The target was a winged helix DNA-binding protein from Actinomycetes, possibly a single domain of it, with this sequence: MTGVPQLDPVIHAQARLRVTATLATLCEGDRITFPRLQELLDMTAGNLSTHLRKLEEAGYVVITKAHERRTPVTYAELTRAGRRAFEDYTAALRSLLAPDAATGDPVGTDGLGADRDAAENGTRR

The starting binder was a nanobody (VHH): QLQLVESGGGLVQAGGSMRLSCAASRNIDAPLVGWHRQAPGKQRELVAKIVVLSTDYKDSVKGRFTISRDNTKNTVYLQMNSLKVEDTAVYYCAALEFEGLKLYWGQGTQVTVSS

This is the structural model for those sequences.
């Protein structure tokens, strides 16, 4: 649907949005252990594992299995593509509630254009 | 169909406080919720919103208004402090459900701030 904001169906799911948003709070290049992520999200290991796999299949998350002091450790990290997809997702959400200053989004408001609220809009700047 | 019902409006003197509530007809886990207002003769404007993990406020209400949500009660709140006459408006809540791209709006609650 061109002209209408689209919400990424991989991200637009309750559990995957929570996972993606949490990973997005980390700096680019940072990663988090699976147990720590599980704790922050208050998810079962199976539930988190399922949603991380879906995010990984979409290219949004990378999962790394490593060892720390001879203990197996699993890390999750948001990829560059995943971070951009999350940023696009939140921008699409904002467009649904934050139209131009006085009117709604062209899709989500009355769309009347009865006044000159766009008289000297900023799109020409 | 999801229904949103605002309550808590009424008459308050300038400088006073008021809390608006927006009750949803069923469990919502909306990635986007917000409050808008429409003063007489003016267009509807955003007041506050929660976008995933972040909150945004209209500049003129920052520090005075606080949006919050309680998903166990399917309710979104707007705490309004230090009210001014220019805050007089009909206040509407809005939410986006995960099922679909449609925004749902409440029918509004009147807030009147007298000097």
């Amino acid at each position: 649907m061109t002209g209408v904001p689209q919400l990424d169906p991989v991200i637009h799911a309750q559990a995957r949005l929570r996972v993606t948003a949490t990973l997005a709070t980390l700096c680019e290049g940072d990663r988090i252990t699976f147990p720590r992520l599980q704790e922050l999200l208050d998810m079962t290991a199976g539930n988190l594992s399922t949603h991380l796999r879906k995010l990984e299949e979409a290219g949004y998350v990378v999962i790394t299995k490593a060892h720390e002091r001879r203990t197996p450790v699993t890390y999750a990290e948001l990829t560059r593509a995943g971070r951009r997809a999350f940023e696009d997702y939140t921008a699409a959400l904002r467009s649904l509630l934050a139209p131009d200053a006085a009117t709604g989004d062209p899709v989500g408001t009355d769309g009347l254009g009865a006044d000159r609220d766009a008289a000297e809009n900023g799109t020409r700047r | 169909q999801l229904q949103l019902v605002e309550s808590g409006g009424g008459l308050v003197q300038a400088g006073g406080s008021m809390r608006l509530s927006c009750a949803a007809s069923r469990n919502i886990d909306a990635p986007l919720v917000g409050w808008h207002r429409q003063a007489p003769g003016k267009q509807r404007e955003l007041v506050a919103k929660i976008v995933v993990l972040s909150t945004d406020y209209k500049d003129s209400v920052k520090g005075r208004f606080t949006i919050s949500r309680d998903n166990t009660k399917n309710t979104v709140y707007l705490q309004m402090n230090s009210l001014k006459v220019e805050d007089t408006a009909v206040y509407y809540c809005a939410a986006l459900e995960f099922e679909g791209l449609k925004l749902y709006w409440g029918q509004g609650t009147q807030v009147t701030v007298s000097s």

The site was largely helical and hydrophobic. It included target L17, A21, F86, L93, L96 and L97, with polar groups supplied by target H12, Q14 and R94. Residues are numbered sequentially along each chain, not by an antibody scheme. All structures and effects on binding were computed rather than measured. Each mutant was compared with the baseline, meaning the best design up to that point.

L101S, in the binder's CDR3, was predicted to strengthen binding greatly. The leucine had rested against target L7. With serine, the binder shifted, and the new side chain met target V4 and hydrogen-bonded to target H12. Binder K49 also gained contact with target R94, including a hydrogen bond to its backbone. A small hydroxyl group probably suited the neighbourhood of the histidine better than a bulky hydrocarbon. This mutant became the baseline.

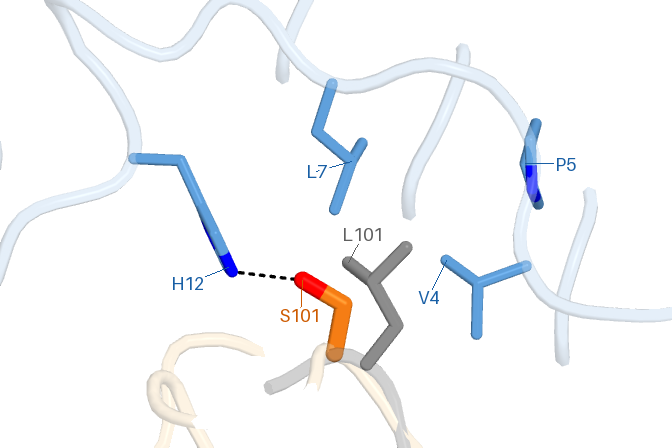
L101S is shown with the old side chain in gray, the new one in orange, and target V4, P5, L7 and H12 in blue. Only one of the repeated predictions is pictured each time, with dashes for its possible hydrogen bonds; some don't hold up in repeat predictions, and the text doesn't count them.

G34T, in CDR1, left computed binding about the same. Glycine had only grazed target L97, whereas threonine settled against it, as did binder L46. However, binder H36 lost that leucine and binder K49 lost target R94. The gains and losses may have cancelled, and the edit was not kept.

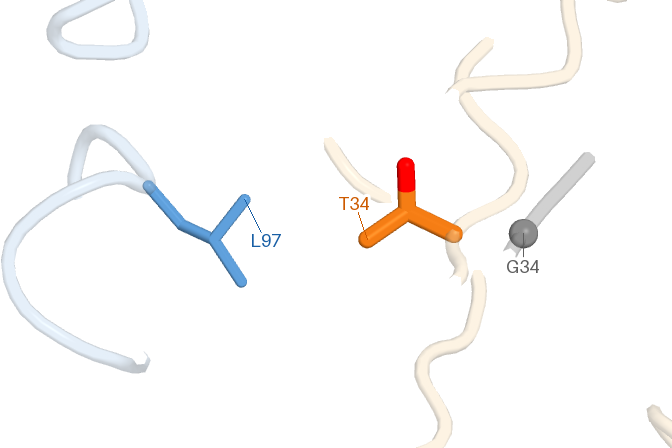
G34T is shown beside target L97.

With K102N in CDR3, the design ranked about level with the baseline, which stayed in place. Neither lysine nor asparagine held a steady contact with the target, so the charge here seemed to matter little.

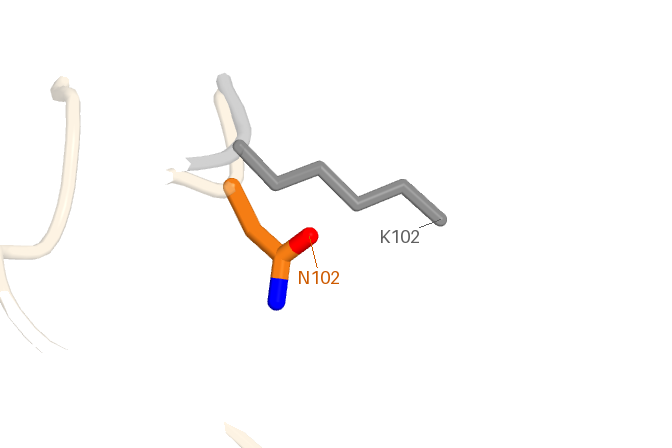
K102N is shown with the old binder laid onto the new pose and no target residue near enough to draw.

V51N, in CDR2, made the nanobody far less likely to bind, by the model. Valine had nestled among target T90, L93 and R94, while asparagine made no lasting contact. Binder L32 also lost target L96, and binder K49 lost target R94. A polar amide was probably a poor substitute for a compact hydrophobic group on this helix face, and valine stayed.

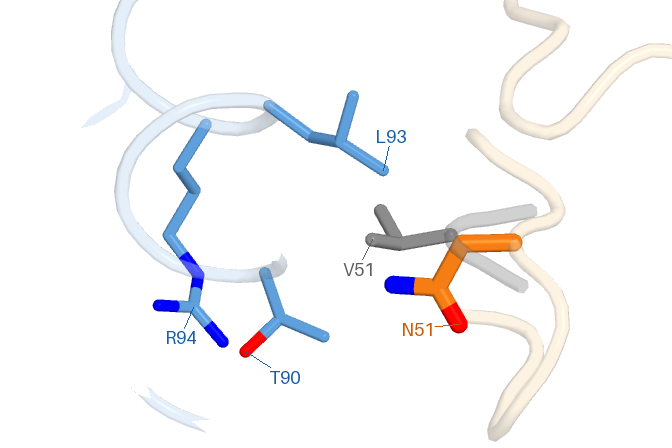
V51N is shown with target T90, L93 and R94.

The CDR1 edit I28S had no clear effect on predicted binding and was set aside. Neither residue engaged the target steadily, which suggested that a hydrophobic side chain outside the contact surface could be given up cheaply.

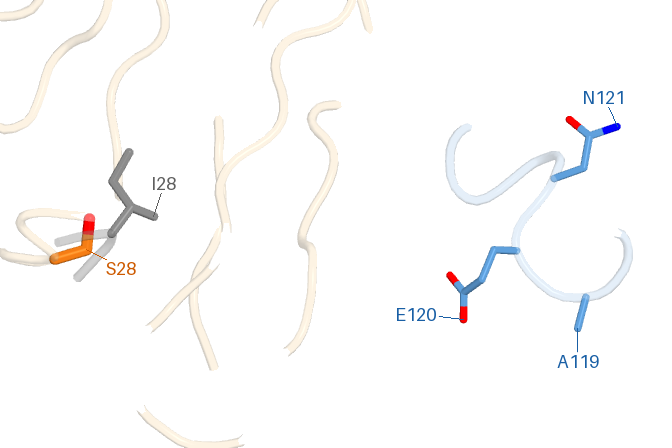
I28S is shown with target A119, E120 and N121.

S54Q, in CDR2, ranked about the same as the baseline. Serine had hydrogen-bonded to target R94, and the longer glutamine did so too. Either polar group seemed able to serve the arginine, and serine was retained.

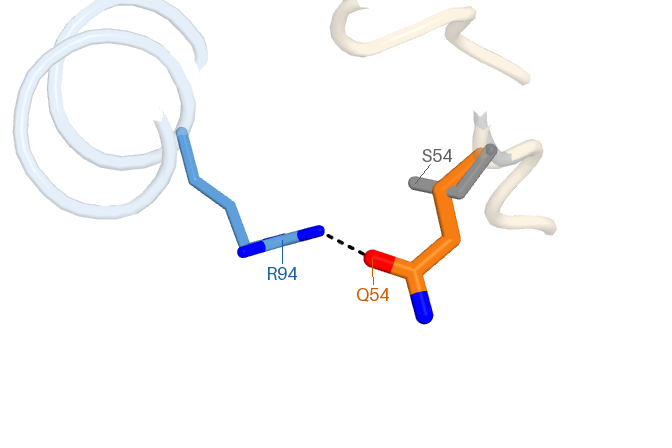
S54Q is shown near target R94, with the old binder laid onto the new pose.

D29K reversed a charge in CDR1, and computed binding hardly moved. Aspartate had both touched target Q14 and hydrogen-bonded to it, whereas lysine kept the contact without the bond. That bond therefore appeared to contribute little, as is common where water can compete. The baseline was unchanged.

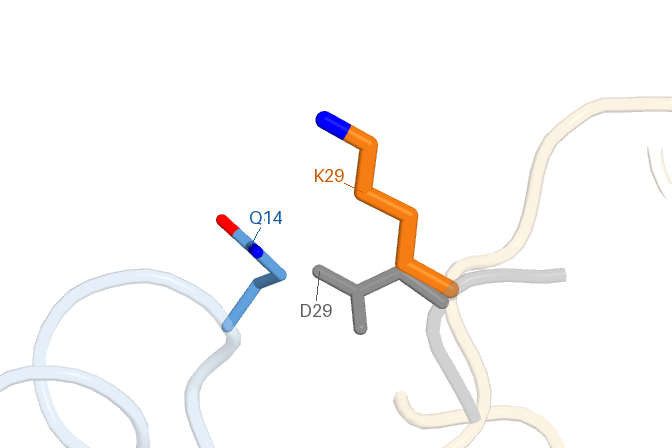
D29K is shown beside target Q14, with the old binder superimposed on the new pose.

V51P, in CDR2, ranked far worse and was dropped. The mutant could not be placed reliably on the target, so there were no new contacts to compare with those of valine at target T90, L93 and R94. Proline restricts the backbone and removes its amide hydrogen, which may have spoiled a close fit.

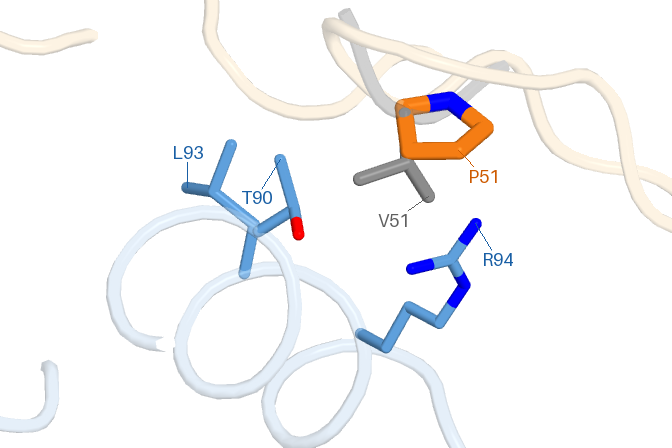
V51P is shown laid onto the earlier design's pose, with target T90, L93 and R94.

K102P, in CDR3, was predicted to weaken binding. Neither residue had a steady partner on the target, but the pose moved and hydrogen bonds were lost between binder S101 and target H12 and between binder D29 and target Q14. Since asparagine had been tolerated here, the cost probably came from proline's constraint on the loop. Lysine stayed.

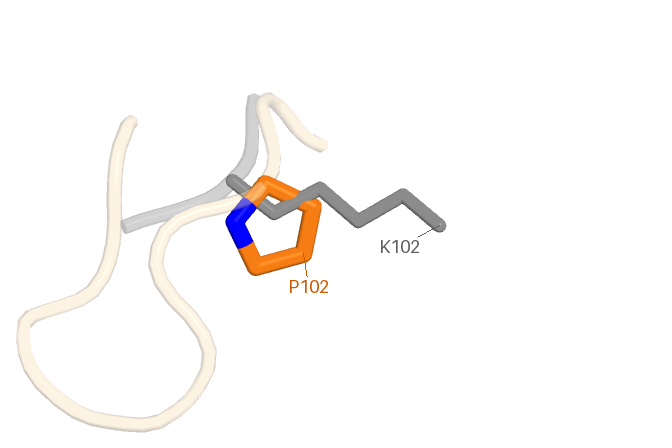
K102P is shown with the old binder laid onto the new pose and no target residue within drawing range.

After L103K, also in CDR3, computed binding went down. Leucine had lain against target L97, while lysine instead hydrogen-bonded to the backbone of target L96. Binder W105 also lost target L97, and binder V52 lost target T90. The new bond apparently did not repay the lost packing, and the edit was discarded.

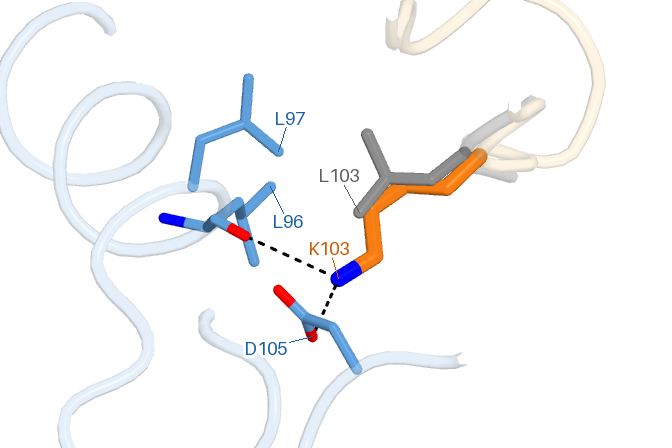
L103K is shown with target L96, L97 and D105, the old binder overlaid on the new pose.

L32Y, in CDR1, was predicted to weaken binding sharply. Leucine had spanned target L93, L96 and L97, but tyrosine reached only the last of these. Binder H36 and K49 also lost their respective contacts with target L97 and R94. The large, flat ring probably could not settle into the leucine patch, and binder L32 was kept.

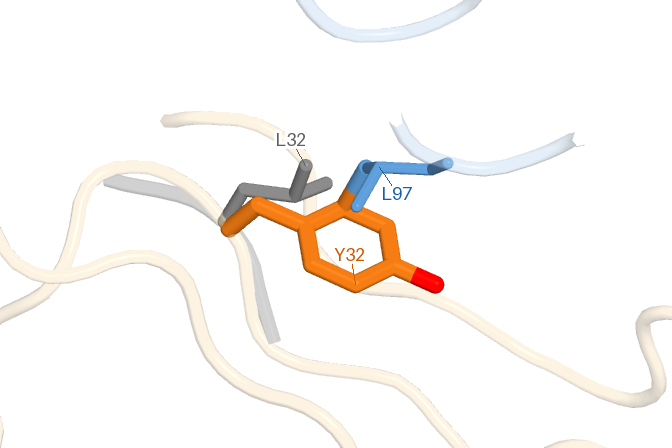
L32Y is shown beside target L97, with the old binder laid onto the new pose.

V51L, in CDR2, ranked far worse than the baseline. Leucine still touched target T90, L93 and R94, but the binder shifted: its L32 lost target L96, its H36 lost target L97, and its K49 lost the bond to the target R94 backbone. Together with the asparagine and proline results, this suggested that the position needed valine's size and shape as well as its hydrophobicity. Valine remained.

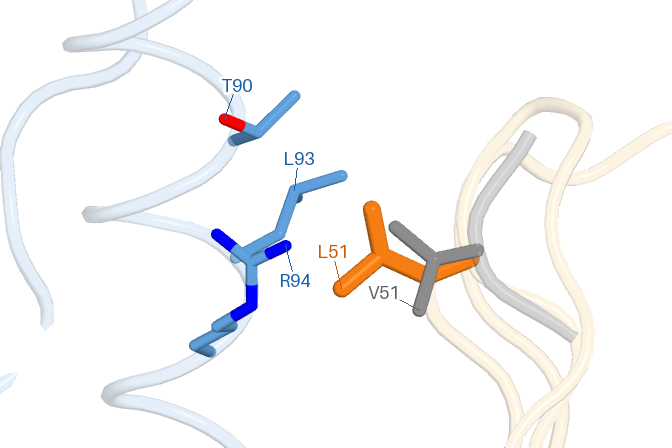
V51L is shown with target T90, L93 and R94, the old binder superimposed on the new pose.

With L103E in CDR3, the nanobody was about as likely to bind as before, by the model. Glutamate preserved the contact with target L97 and added a hydrogen bond to its backbone, as did binder H36, although binder K49 slipped off that residue. Leucine was evidently replaceable here, but the edit offered no clear gain and was not carried forward.

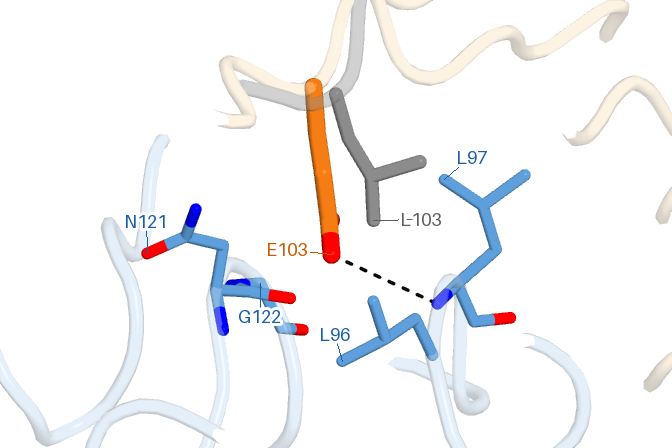
L103E is shown with target L96, L97, N121 and G122, the old binder laid onto the new pose.

L103R sent computed binding steeply down and was rejected. Arginine still lay against target L97, but binder K49 and W105 both lost that leucine. Binder V52 lost target T90 too, though this had also happened with the tolerated glutamate. Lysine and arginine shared a positive charge and the loss of the binder W105 contact, so a long cationic side chain here may have unsettled the surrounding packing.

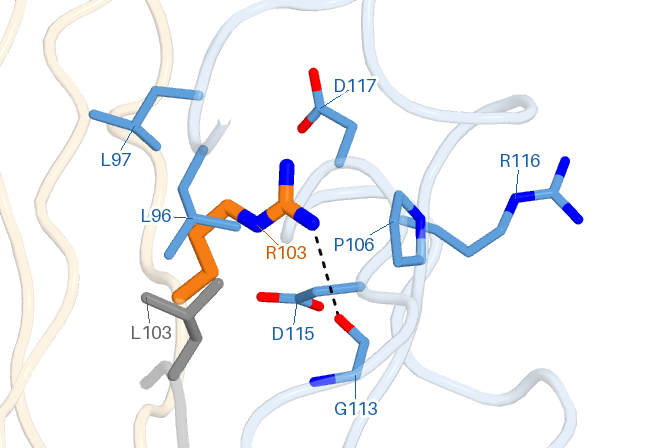
L103R is shown with nearby target residues, including L96, L97, P106 and R116.

V52P, in CDR2, was predicted to strengthen binding. Valine had touched target L17, F86, Y89 and T90. Proline kept L17 and F86 and exchanged the others for target L93, which binder V51 gave up. In the shifted pose, binder R44 formed a backbone hydrogen bond with target A101, and binder K49 bonded to the backbone of target L97. The ring may have held the loop in a useful shape while still offering a nonpolar surface. This mutant became the baseline.

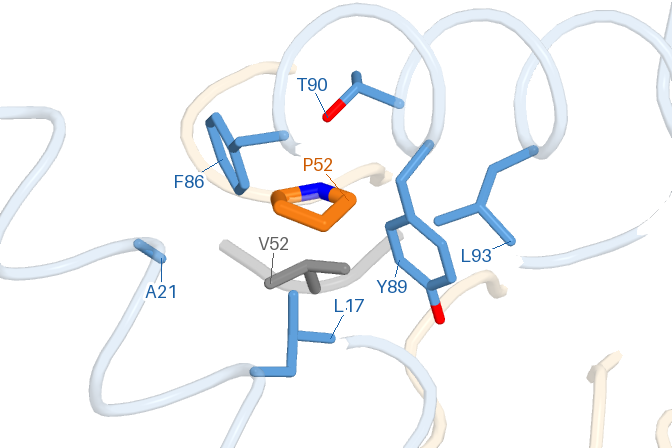
V52P is shown among target L17, A21, F86, Y89, T90 and L93.

S101L restored the starting residue in CDR3 and ranked worse. Leucine returned to target L7 and gave up the side-chain hydrogen bond to target H12, although the backbone of binder G100 bonded to that histidine instead. Binder R44 also lost target A101 and D105. Serine, now preferred in both backgrounds, was retained, and its hydroxyl remained a plausible reason for the preference.

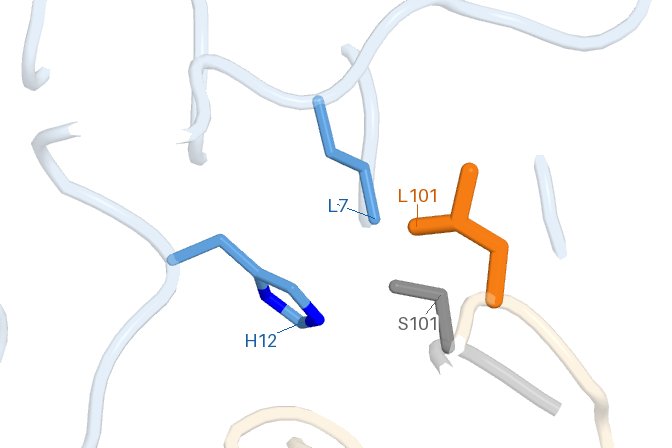
S101L is shown with target L7 and H12, the old binder overlaid on the new pose.

With K49Q in CDR2, computed binding went up. Lysine had pressed against target R94 and L97 and bonded to their backbones, whereas glutamine only brushed them. Binder H36 gained a hydrogen bond to the backbone of target L97 and binder L46 moved against that leucine, while binder R44 lost target A101 and D105. These exchanges alone did not explain the gain. One possibility was relief of repulsion, since the lysine had sat near the positively charged target R94 in the starting design. The mutant was adopted as the baseline.

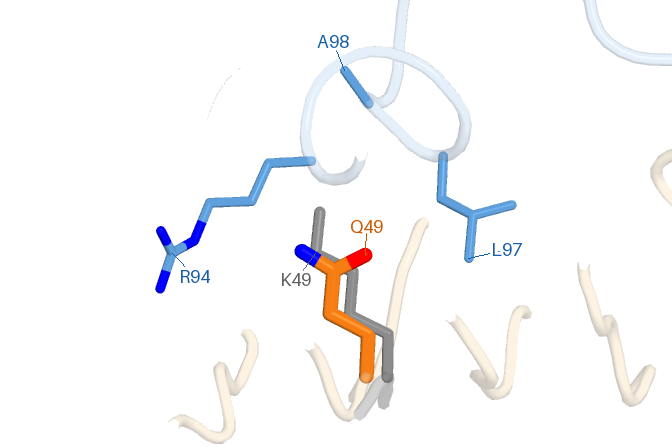
K49Q is shown with target R94, L97 and A98.

P31W, in CDR1, left the design far less likely to bind, by the model. Proline had sat against target L93, and no dependable pose emerged with tryptophan. The much larger side chain may have crowded the interface or changed the loop, but there were no contacts to confirm either idea. Proline stayed.

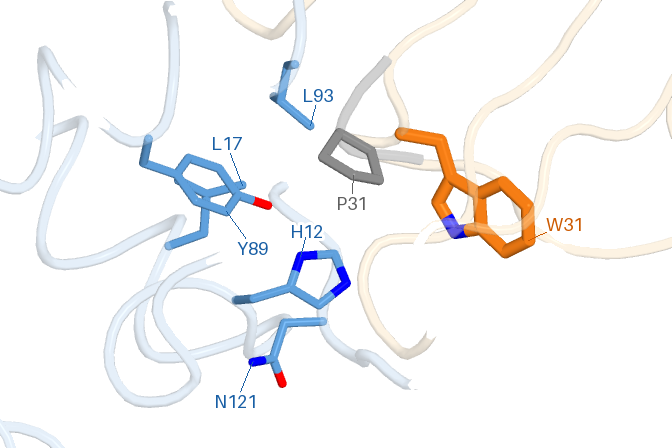
P31W is shown laid onto the earlier design's pose, with target H12, L17, Y89 and L93.

E99F, in CDR3, made no appreciable difference to predicted binding and was not kept. Neither glutamate nor phenylalanine found a steady partner on the target, so the added hydrophobic surface apparently went unused.

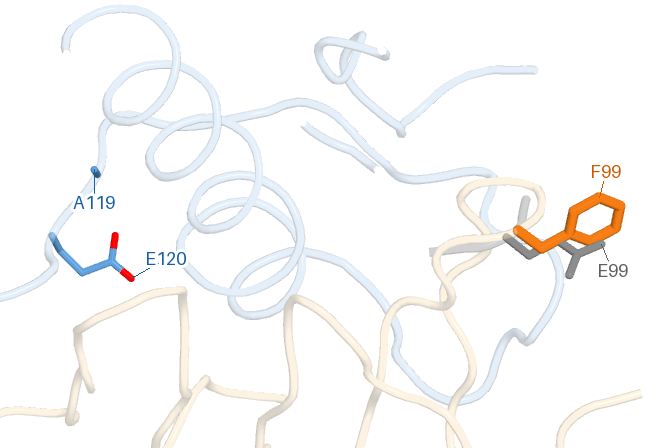
E99F is shown with target A119 and E120.

The best design overall carried L101S, V52P and K49Q. It ranked far better than the start, and its interface was predicted with confidence. Its sequence was: QLQLVESGGGLVQAGGSMRLSCAASRNIDAPLVGWHRQAPGKQRELVAQIVPLSTDYKDSVKGRFTISRDNTKNTVYLQMNSLKVEDTAVYYCAALEFEGSKLYWGQGTQVTVSS

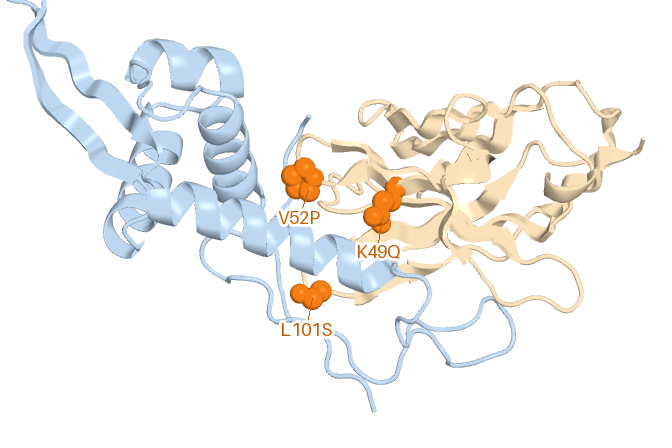
The whole final complex is shown with the target in pale blue, the binder in pale orange, and the side chains that differ from the start as orange spheres.

The predictions favored a binder that covered target L93, L96 and L97 and the adjoining helical surface with closely fitted nonpolar side chains. Binder P31, L32 and V51 tolerated none of the replacements tried, and proline was preferred to valine at binder position 52, against target L17, F86 and L93. In the final model, binder H36, L46, L103 and W105 gathered around target L97, binder L53 lay on target A21, T25 and F86, and binder F98 covered target H12, A13, Q14 and L17. Of this latter group, only binder L103 was tested.

At the polar parts of the site, the predictions favored a small hydrogen-bonding residue at binder position 101, facing target H12. Around target R94, the best design used neutral or acidic partners: binder Q49, a hydrogen bond from position 54, and an untested salt bridge from D56. The binder changes to avoid, by the model, were large aromatics at 31 and 32, departures from valine at 51, proline at 102, and positive charge at 103 and probably at 49.